# An antibody Fv against a MafI family immunity protein

A tryptophan sits on a helix amid acidic residues at this site on a MafI family immunity protein from Actinomycetes. All structures and binding outcomes here come from computer prediction, and none from experiment.

Target sequence: MDAVEYTAEIKELLEESLISTPSVAVDVRDLLVAGEFSLAFDTMCSWIYEDELPISSDFYERLVRLSEDLGSHDLITLMHELVTG

Starting antibody: VH: EVQLQESGPSLVKPSQTLSLTCSVTGDSFSKLILSWIRKFPGNKLEYMGYIFGNGYPIYHPSLKSRISITRDTSKNQHYLQLSSVTTEDTATYYCANGAFKYWGEGTLVTVSA VL: DIVLTQSPATLSVTPGDSVSLSCRASQSVDIHLHWYQQKSHESPRLLIKYATTLLSGIPSRFSGSGSGTDFTLSINSVETEDFGMYFCQQRYTHPPTFGGGTKLEIK

The two are predicted to dock like this:
């Protein structure tokens, strides 16, 4: 994936997530603008996990695919416990 | 279950650097957020900053010039350094996760000559 | 920074009383207001996240309400184990900030 594709995918995941805290959304978007796609992805996932926000199985599968591209694996395994439905 | 434990010296002299360690046990936290918080005499709590599992730190603006938060994922440890301390930095120091659900026991640090 | 003002500073009650603790924010924090208990010689304990969500293991006599700038922690029928300090915290904007606390003490 290129920079445009990473930015689009991470923004879409952020908007679909239950993250409602404005400071978190700003942090993720600032990292995307800086070209820090792995950091942006990890920041988003960290807050989903820390706040125990539910995710769908489709959302989780998208996280898994993107994590493989970015090389961010350990947290994604833990996030499986948040899957509902 | 997650357990956090602070460690470091209990007495630091003015102008020196306060250095503390937070050790994390339980399930893997290589990607988890760690926060540092302090409680002053008089029961005032102050957030100091946090660090993501990937090593990216965010600091309280008032401390930004004096604070460093780092981590060593191989040891499951996170570190606080606060430089140029004064007696006003005397407090109980806690580490906690990003959502403040898990807290360490706290360690009192006194800054005195 | 968002200032959180807690009142009263001290609340003296008899076990069995019902009480309400106030937290007011200097600007709206929507629902991003959290409540902690800290007993003597203990670490803070998260009671309620997002104004109203009670954490697992916290007795149901605790409840939270409010949004925007005015928030309340309620304790129905205070028990002896409930005495201690109570803090509110916002995580709406950086930096996160805490209120000055309310001490709940035995009358």
């Amino acid at each position: 994936m290129d920079a445009v594709e990473y930015t689009a995918e991470i923004k879409e995941l952020l908007e679909e997530s239950l993250i409602s805290t404005p400071s978190v959304a700003v942090d993720v978007r600032d990292l995307l603008v800086a070209g820090e796609f792995s950091l942006a992805f990890d920041t988003m996932c960290s807050w989903i996990y820390e706040d125990e926000l539910p995710i769908s199985s489709d959302f989780y599968e998208r996280l898994v695919r993107l994590s493989e591209d970015l090389g961010s694996h350990d947290l994604i395994t833990l996030m499986h416990e948040l899957v509902t439905g | 279950e997650v357990q956090l434990q602070e460690s470091g010296p209990s007495l630091v002299k003015p102008s020196q650097t306060l250095s503390l360690t937070c050790s994390v046990t339980g399930d893997s936290f290589s990607k988890l957020i760690l926060s540092w918080i302090r409680k002053f005499p008089g029961n005032k709590l102050e957030y100091m900053g946090y660090i993501f599992g990937n090593g990216y730190p965010i600091y309280h603006p008032s401390l930004k010039s004096r604070i460093s938060i780092t981590r060593d994922t191989s040891k499951n440890q996170h570190y606080l350094q606060l430089s140029s301390v004064t007696t006003e930095d005397t407090a109980t120091y806690y580490c906690a996760n990003g959502a403040f659900k898990y807290w360490g026991e706290g360690t009192l640090v006194t800054v005195s000559a | 920074d968002i200032v959180l003002t807690q009142s009263p500073a001290t609340l003296s009650v008899t076990p069995g009383d019902s009480v309400s603790l106030s937290c007011r924010a200097s600007q709206s924090v929507d629902i991003h207001l959290h409540w902690y208990q800290q007993k003597s010689h203990e670490s803070p304990r998260l009671l309620i996240k997002y104004a109203t969500t009670l954490l697992s293991g916290i007795p149901s006599r605790f409840s939270g309400s409010g949004s925007g700038t005015d928030f309340t922690l309620s304790i129905n029928s205070v028990e002896t184990e409930d005495f201690g300090m109570y803090f509110c915290q916002q995580r709406y904007t950086h930096p996160p900030t805490f209120g000055g606390g309310t001490k709940l003490e035995i009358k």

Numbering is sequential along each chain. Antibody residues carry HC (heavy chain) or LC (light chain), and unprefixed residues are the target's. Each mutant is built on and compared with the parent sequence, the best design so far.

## 1. HC I33R, HC Y56Q, LC T93P

HC I33 lies against S46, W47 and E50, HC Y56 covers L31 and L39, and LC T93 grazes S23. The mutant's predicted affinity is far lower than that of the parent sequence. It has no reliable pose, so its contacts cannot explain the loss.

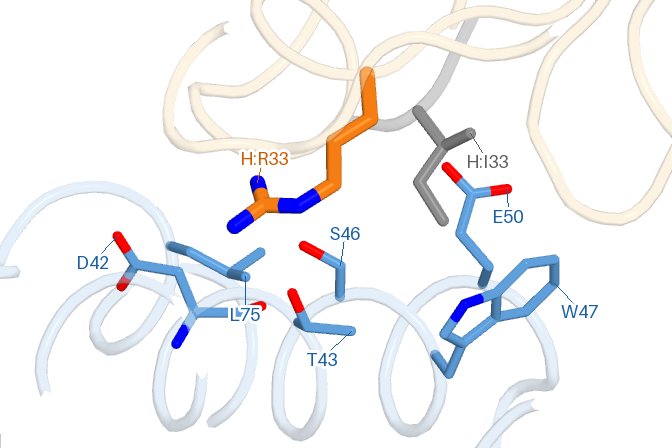
HC I33R near target S46, W47 and E50, laid onto the parent's pose, with the old side chain gray, the new orange and the target blue. Here and below, any dashes link polar atoms that lie close in one sampled model; a bond that most other predictions lack is treated as absent in the text.

## 2. HC L32N, HC N54Q, HC K101P

HC L32 rests on Y49, HC N54 meets L39 and D42, and HC K101 forms a salt bridge with E52. The predicted result for target engagement is a large loss. The placement is again uncertain, and no single change can be blamed.

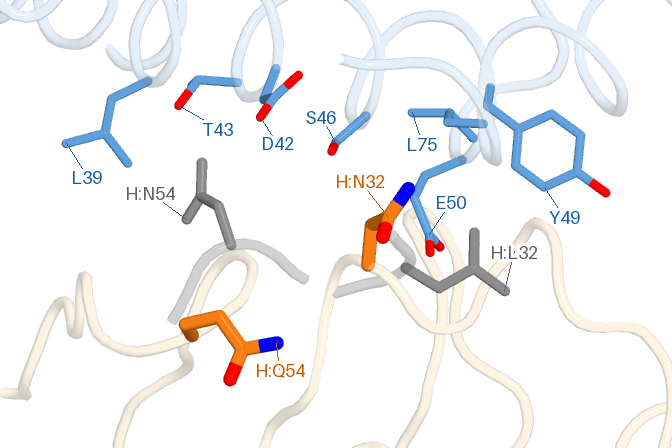
HC N54Q and HC L32N near target L39, D42 and Y49, laid onto the parent's pose.

## 3. HC F52M, LC K49Y, LC Y50I

HC F52 covers T43, S46 and W47, while LC K49 and LC Y50 hydrogen-bond to D51. Introducing these changes is expected to lower binding sharply. The methionine keeps only T43, and both bonds to D51 vanish. Either loss could matter.

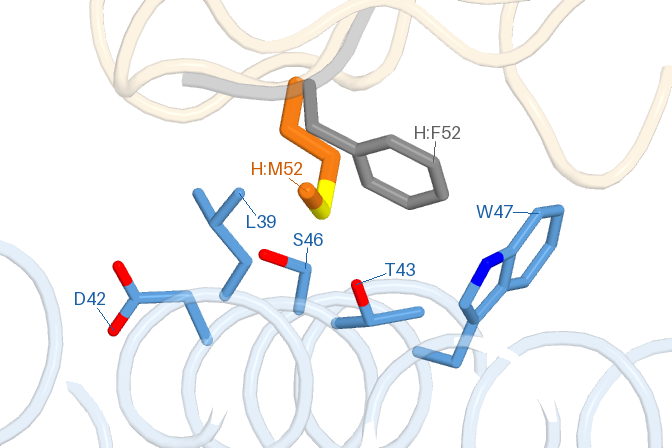
HC F52M with target T43, S46 and W47.

## 4. HC S30N

HC S30, in CDR-H1, just brushes D74. The prediction is that asparagine leaves binding about unchanged. It makes no lasting contact, suggesting a peripheral position, and the parent sequence stays.

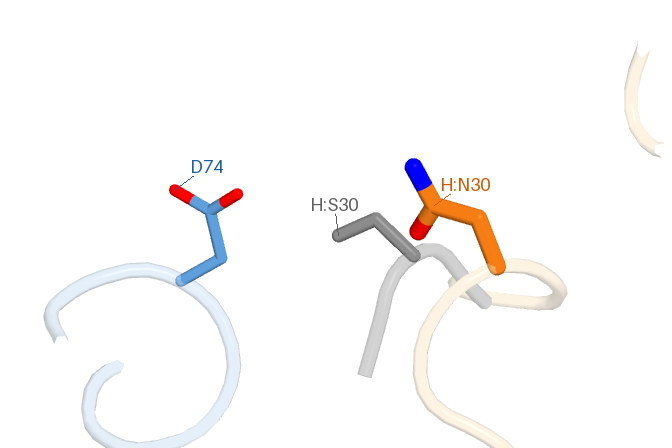
HC S30N with target D74.

## 5. HC G98N

HC G98, in CDR-H3, hydrogen-bonds to E50 through its backbone. This mutant underperforms the parent sequence in the prediction. Asparagine reaches W47, but the backbone bonds from HC 98 and HC I33 to E50 disappear. A side chain here probably crowds the fit.

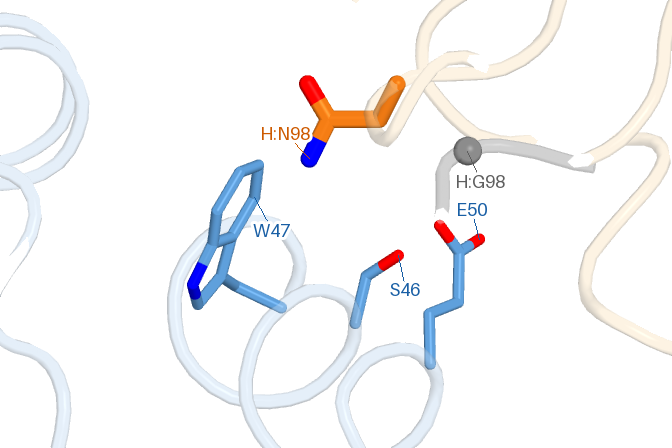
HC G98N with target S46, W47 and E50.

## 6. HC I33T

HC I33 combines a backbone bond to E50 with side-chain packing against S46, W47 and E50. Judged against the parent sequence, the mutant's modelled hold is looser. Threonine keeps the bond but loses the packing, and HC Y50 and HC F52 lose W47 too. Isoleucine's nonpolar bulk seems to support this whole cluster.

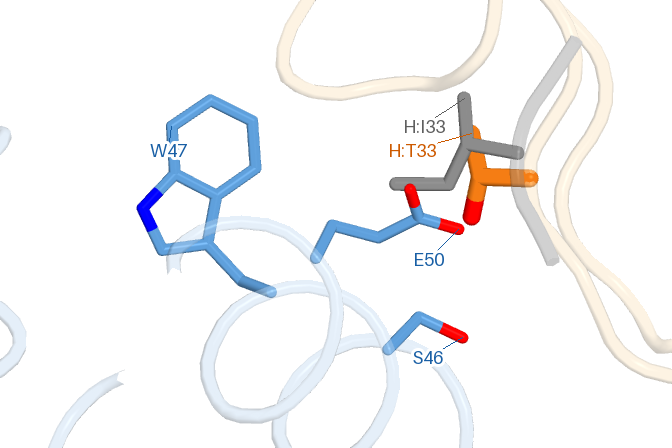
HC I33T with target S46, W47 and E50.

## 7. HC S28R, HC Y56R, HC A99R

HC S28 grazes L78, HC Y56 covers L31 and L39, and HC A99 touches E50 and bonds to it through the backbone. Predicted affinity is higher, and this mutant becomes the parent sequence.

HC R28 pairs with E81, HC R56 with D27, and HC R99 with E52, which HC K101 releases. HC R56 also keeps both leucine contacts and hydrogen-bonds to T43. Long, positive side chains plausibly suit this acidic surface, though the credit is shared.

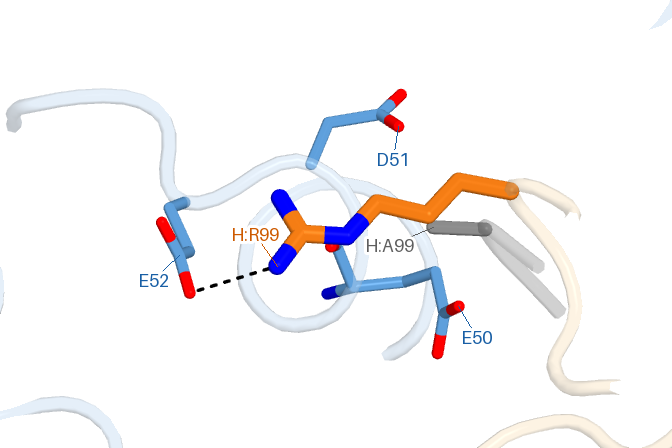
HC A99R with target E50, D51 and E52.

## 8. HC R56V, LC Y50H, LC Y92W

HC R56 engages D27, L31, L39 and T43, LC Y50 now only skims D51, and LC Y92 rests on P22 with a backbone bond to S23. The computed effect on engagement is a heavy loss. Valine cannot form a salt bridge, but without a dependable pose the cause stays open.

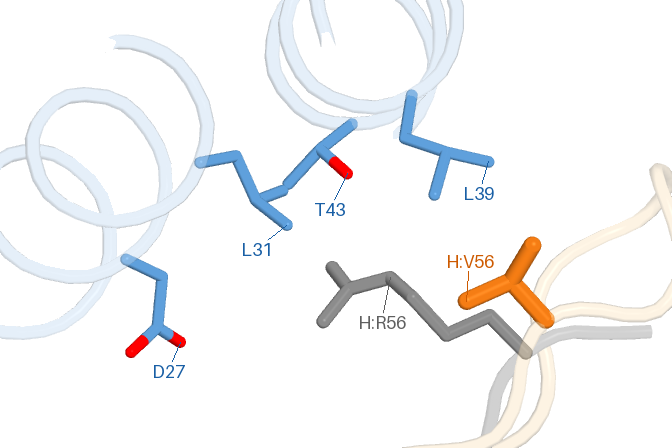
HC R56V with target D27, L31, L39 and T43.

## 9. HC G98P

HC G98 supplies a backbone bond to E50. Introducing proline is predicted to lower binding greatly, and no convincing pose emerges. Proline lacks an amide hydrogen and adds a rigid ring, both likely liabilities in a close fit.

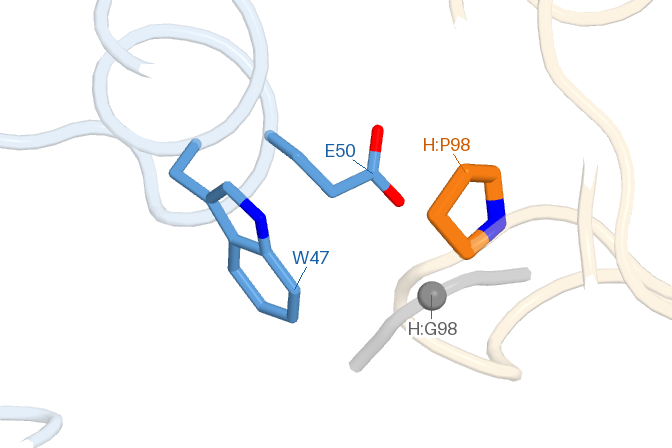
HC G98P with target W47 and E50.

## 10. LC R91S

LC R91, in CDR-L3, makes only glancing contact with T21, S23 and D51. The expectation is that serine strengthens binding, and the change is carried forward. Serine still grazes T21 and S23, while HC R99 gains a hydrogen bond to T21 and stops leaning on E50. Removing a bulky, like-charged side chain may give HC R99 room to settle.

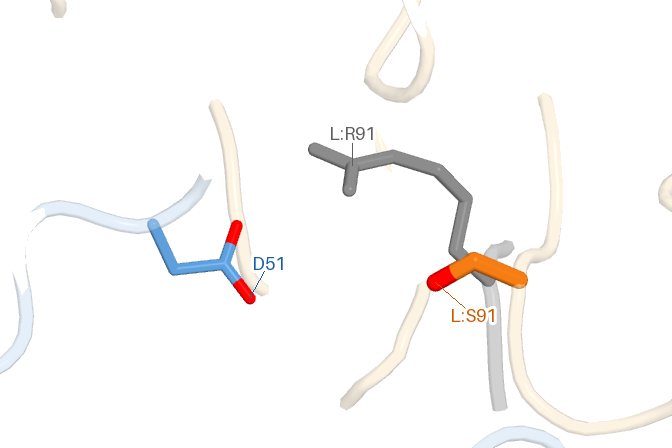
LC R91S with target D51.

## 11. HC R56Y, HC P57T, LC P96F

HC R56 bonds to D27 and T43 across the two leucines, while neither proline has a stable target contact. In the prediction, this set falls far behind the parent sequence. Tyrosine keeps L31 and L39 but loses both polar bonds, although LC H94 picks up D27. Replacing the prolines may also disturb their loops.

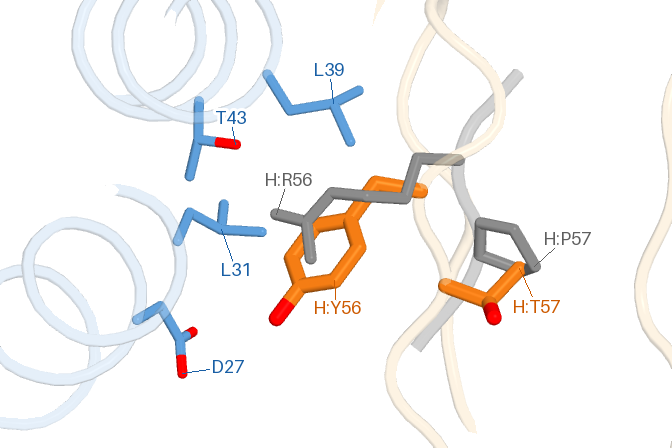
HC R56Y and HC P57T with target D27, L31, L39 and T43.

## 12. HC K31R

HC K31 now hydrogen-bonds to Y49 and lies against Y49 and L78. Compared with the parent sequence, the mutant's predicted hold is firmer, and the change is kept. Arginine forms salt bridges with both D42 and D74 while touching Y49, L75 and L78. The charge is the same, so its reach and broad guanidinium group probably explain the gain.

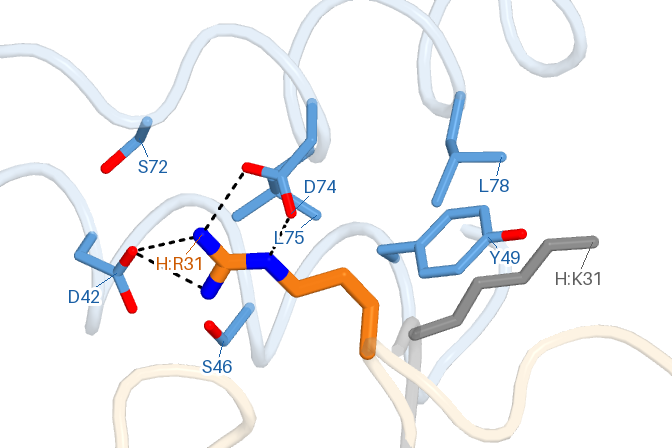
HC K31R with target D42, Y49, D74, L75 and L78.

## 13. HC G98L

HC G98 meets E50 with its backbone alone. With leucine, computed affinity is far lower. The bond survives and leucine touches W47, but the pose shifts, pulling HC R28 from E52 and HC R31 from Y49 and L78. As with asparagine and proline, there appears to be too little room.

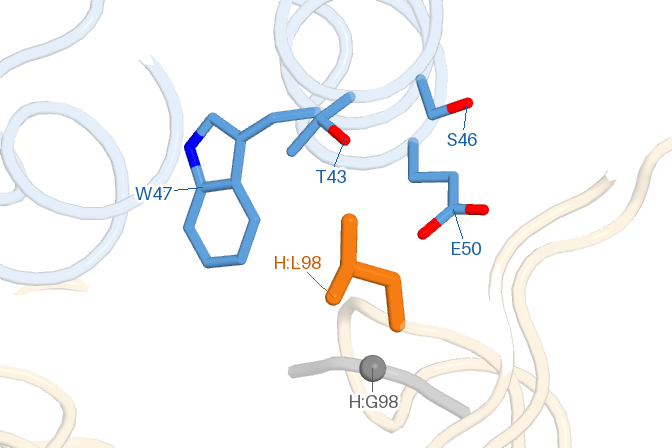
HC G98L with target W47 and E50.

## 14. HC R99P

HC R99 now bonds to T21, lies against W47 and forms a salt bridge with D51. The modelled outcome for engagement is a large loss. Proline merely touches E50 and D51, and HC R31 and HC R56 shed contacts too. Lost charge and a stiffer loop could both contribute.

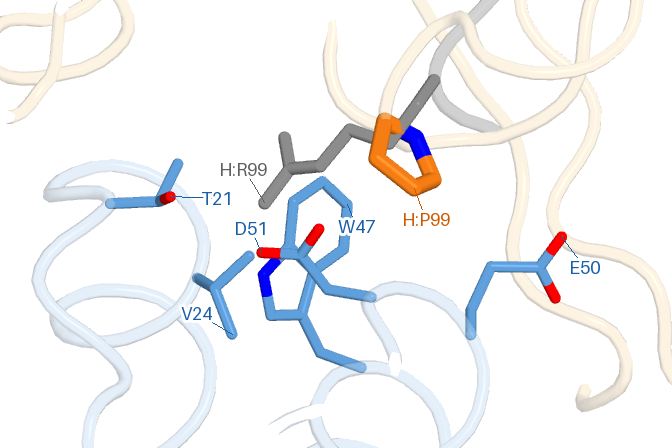
HC R99P with target T21, W47, E50 and D51.

## 15. HC F52M, HC N97R, LC H94S

HC F52 covers T43, S46 and W47, HC N97 hydrogen-bonds to E50, and LC H94 brushes S23. Introducing this set is predicted to reduce binding severely. Methionine again keeps only T43, and the arginine scarcely reaches E50, so an opposite charge does not guarantee a salt bridge. The individual effects are unresolved.

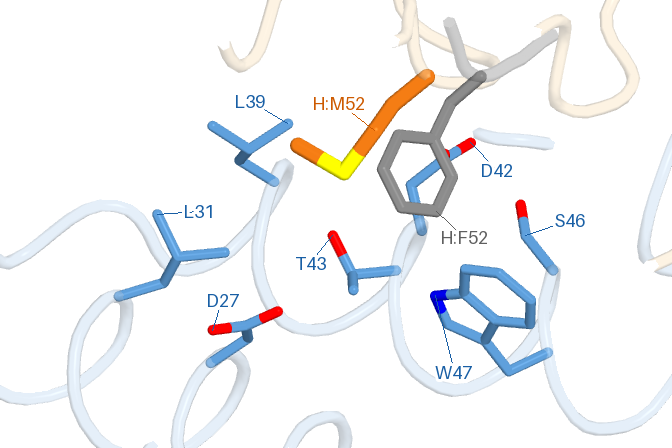
HC F52M with target T43, S46 and W47.

## 16. HC S30Y, HC Y50L, HC F52T

HC S30 grazes L78, HC Y50 leans on W47, and HC F52 spans T43, S46 and W47. The forecast is that these changes weaken binding. Leucine retains W47, but neither the new tyrosine nor the threonine holds a contact. The missing phenylalanine ring is a plausible cause, though it is not isolated.

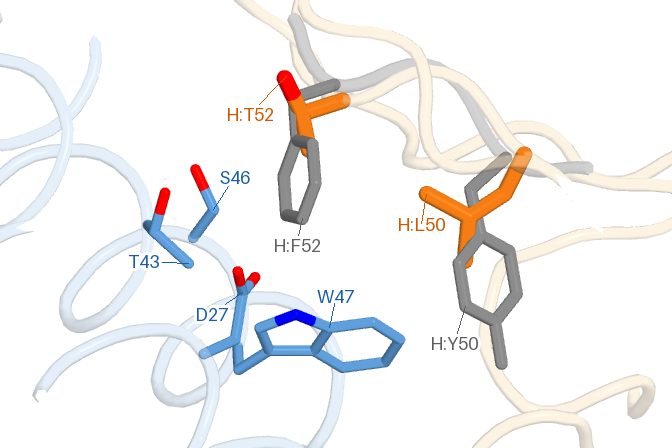
HC F52T and HC Y50L with target T43, S46 and W47.

## 17. HC I33R

HC I33 sits against S46, W47 and E50, with its backbone bonded to E50. This mutant is predicted to trail the parent sequence badly. Arginine only skims E50, and HC R28 and HC R31 lose their salt bridges to E52 and D42. Together with threonine, this suggests that the position needs a snug nonpolar side chain.

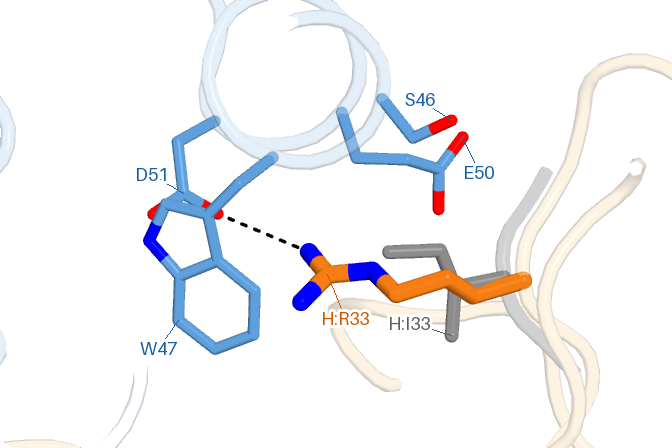
HC I33R with target S46, W47, E50 and D51.

## 18. HC R28S, HC L32R, HC N54T

HC R28 now bonds to Y49 and pairs with E52, HC L32 brushes E50, and HC N54 hydrogen-bonds to D42. Against the parent sequence, the mutant's computed hold is looser. Serine only grazes L78, threonine touches D42 without bonding, and HC R31 loses its bridge to D42. HC R32 reaches Y49 but apparently cannot make up for these losses.

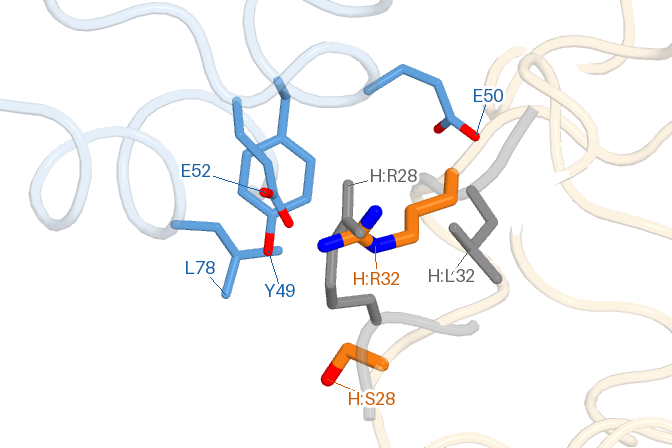
HC R28S and HC L32R with target Y49, E50, E52 and L78.

## What this target wants

The best design is mutant 12, carrying HC S28R, HC K31R, HC Y56R, HC A99R and LC R91S. Its interface is confidently modelled, and its predicted binding is far better than at the start.

Final sequence: VH: EVQLQESGPSLVKPSQTLSLTCSVTGDRFSRLILSWIRKFPGNKLEYMGYIFGNGRPIYHPSLKSRISITRDTSKNQHYLQLSSVTTEDTATYYCANGRFKYWGEGTLVTVSA VL: DIVLTQSPATLSVTPGDSVSLSCRASQSVDIHLHWYQQKSHESPRLLIKYATTLLSGIPSRFSGSGSGTDFTLSINSVETEDFGMYFCQQSYTHPPTFGGGTKLEIK

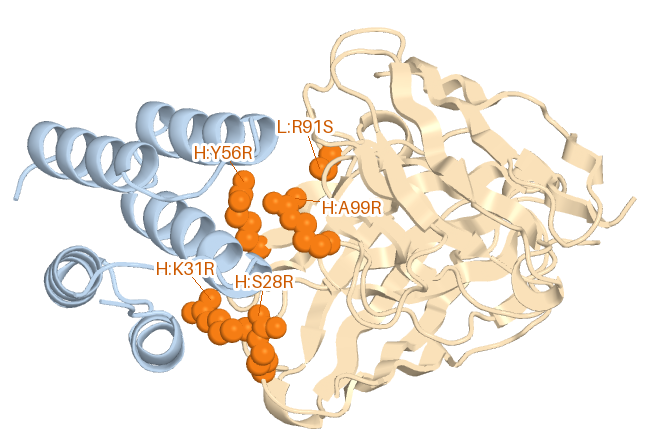
The final complex, with the target pale blue, the antibody pale orange and changed side chains as orange spheres.

The predictions favor a close-fitting core around W47 and E50. Isoleucine at HC 33 and glycine at HC 98 have the firmest support. Aromatic HC Y50 and HC F52 flank W47, and HC N97 bonds to E50, though these are changed only in combinations.

Around that core they favor arginines that both pair with an acid and lie against nonpolar surface: HC R28 at E52 and Y49, HC R31 at D42, D74 and Y49, HC R56 at D27, L31 and L39, and HC R99 at D51 and W47. Serine is preferred to arginine at LC 91, while LC H32 and LC Y92 hold the S20 to S23 stretch.

The predictions argue against bulk at HC 98, proline at HC 98 or HC 99, polar or charged replacements at HC 33, and positive charge added without room to reach a partner.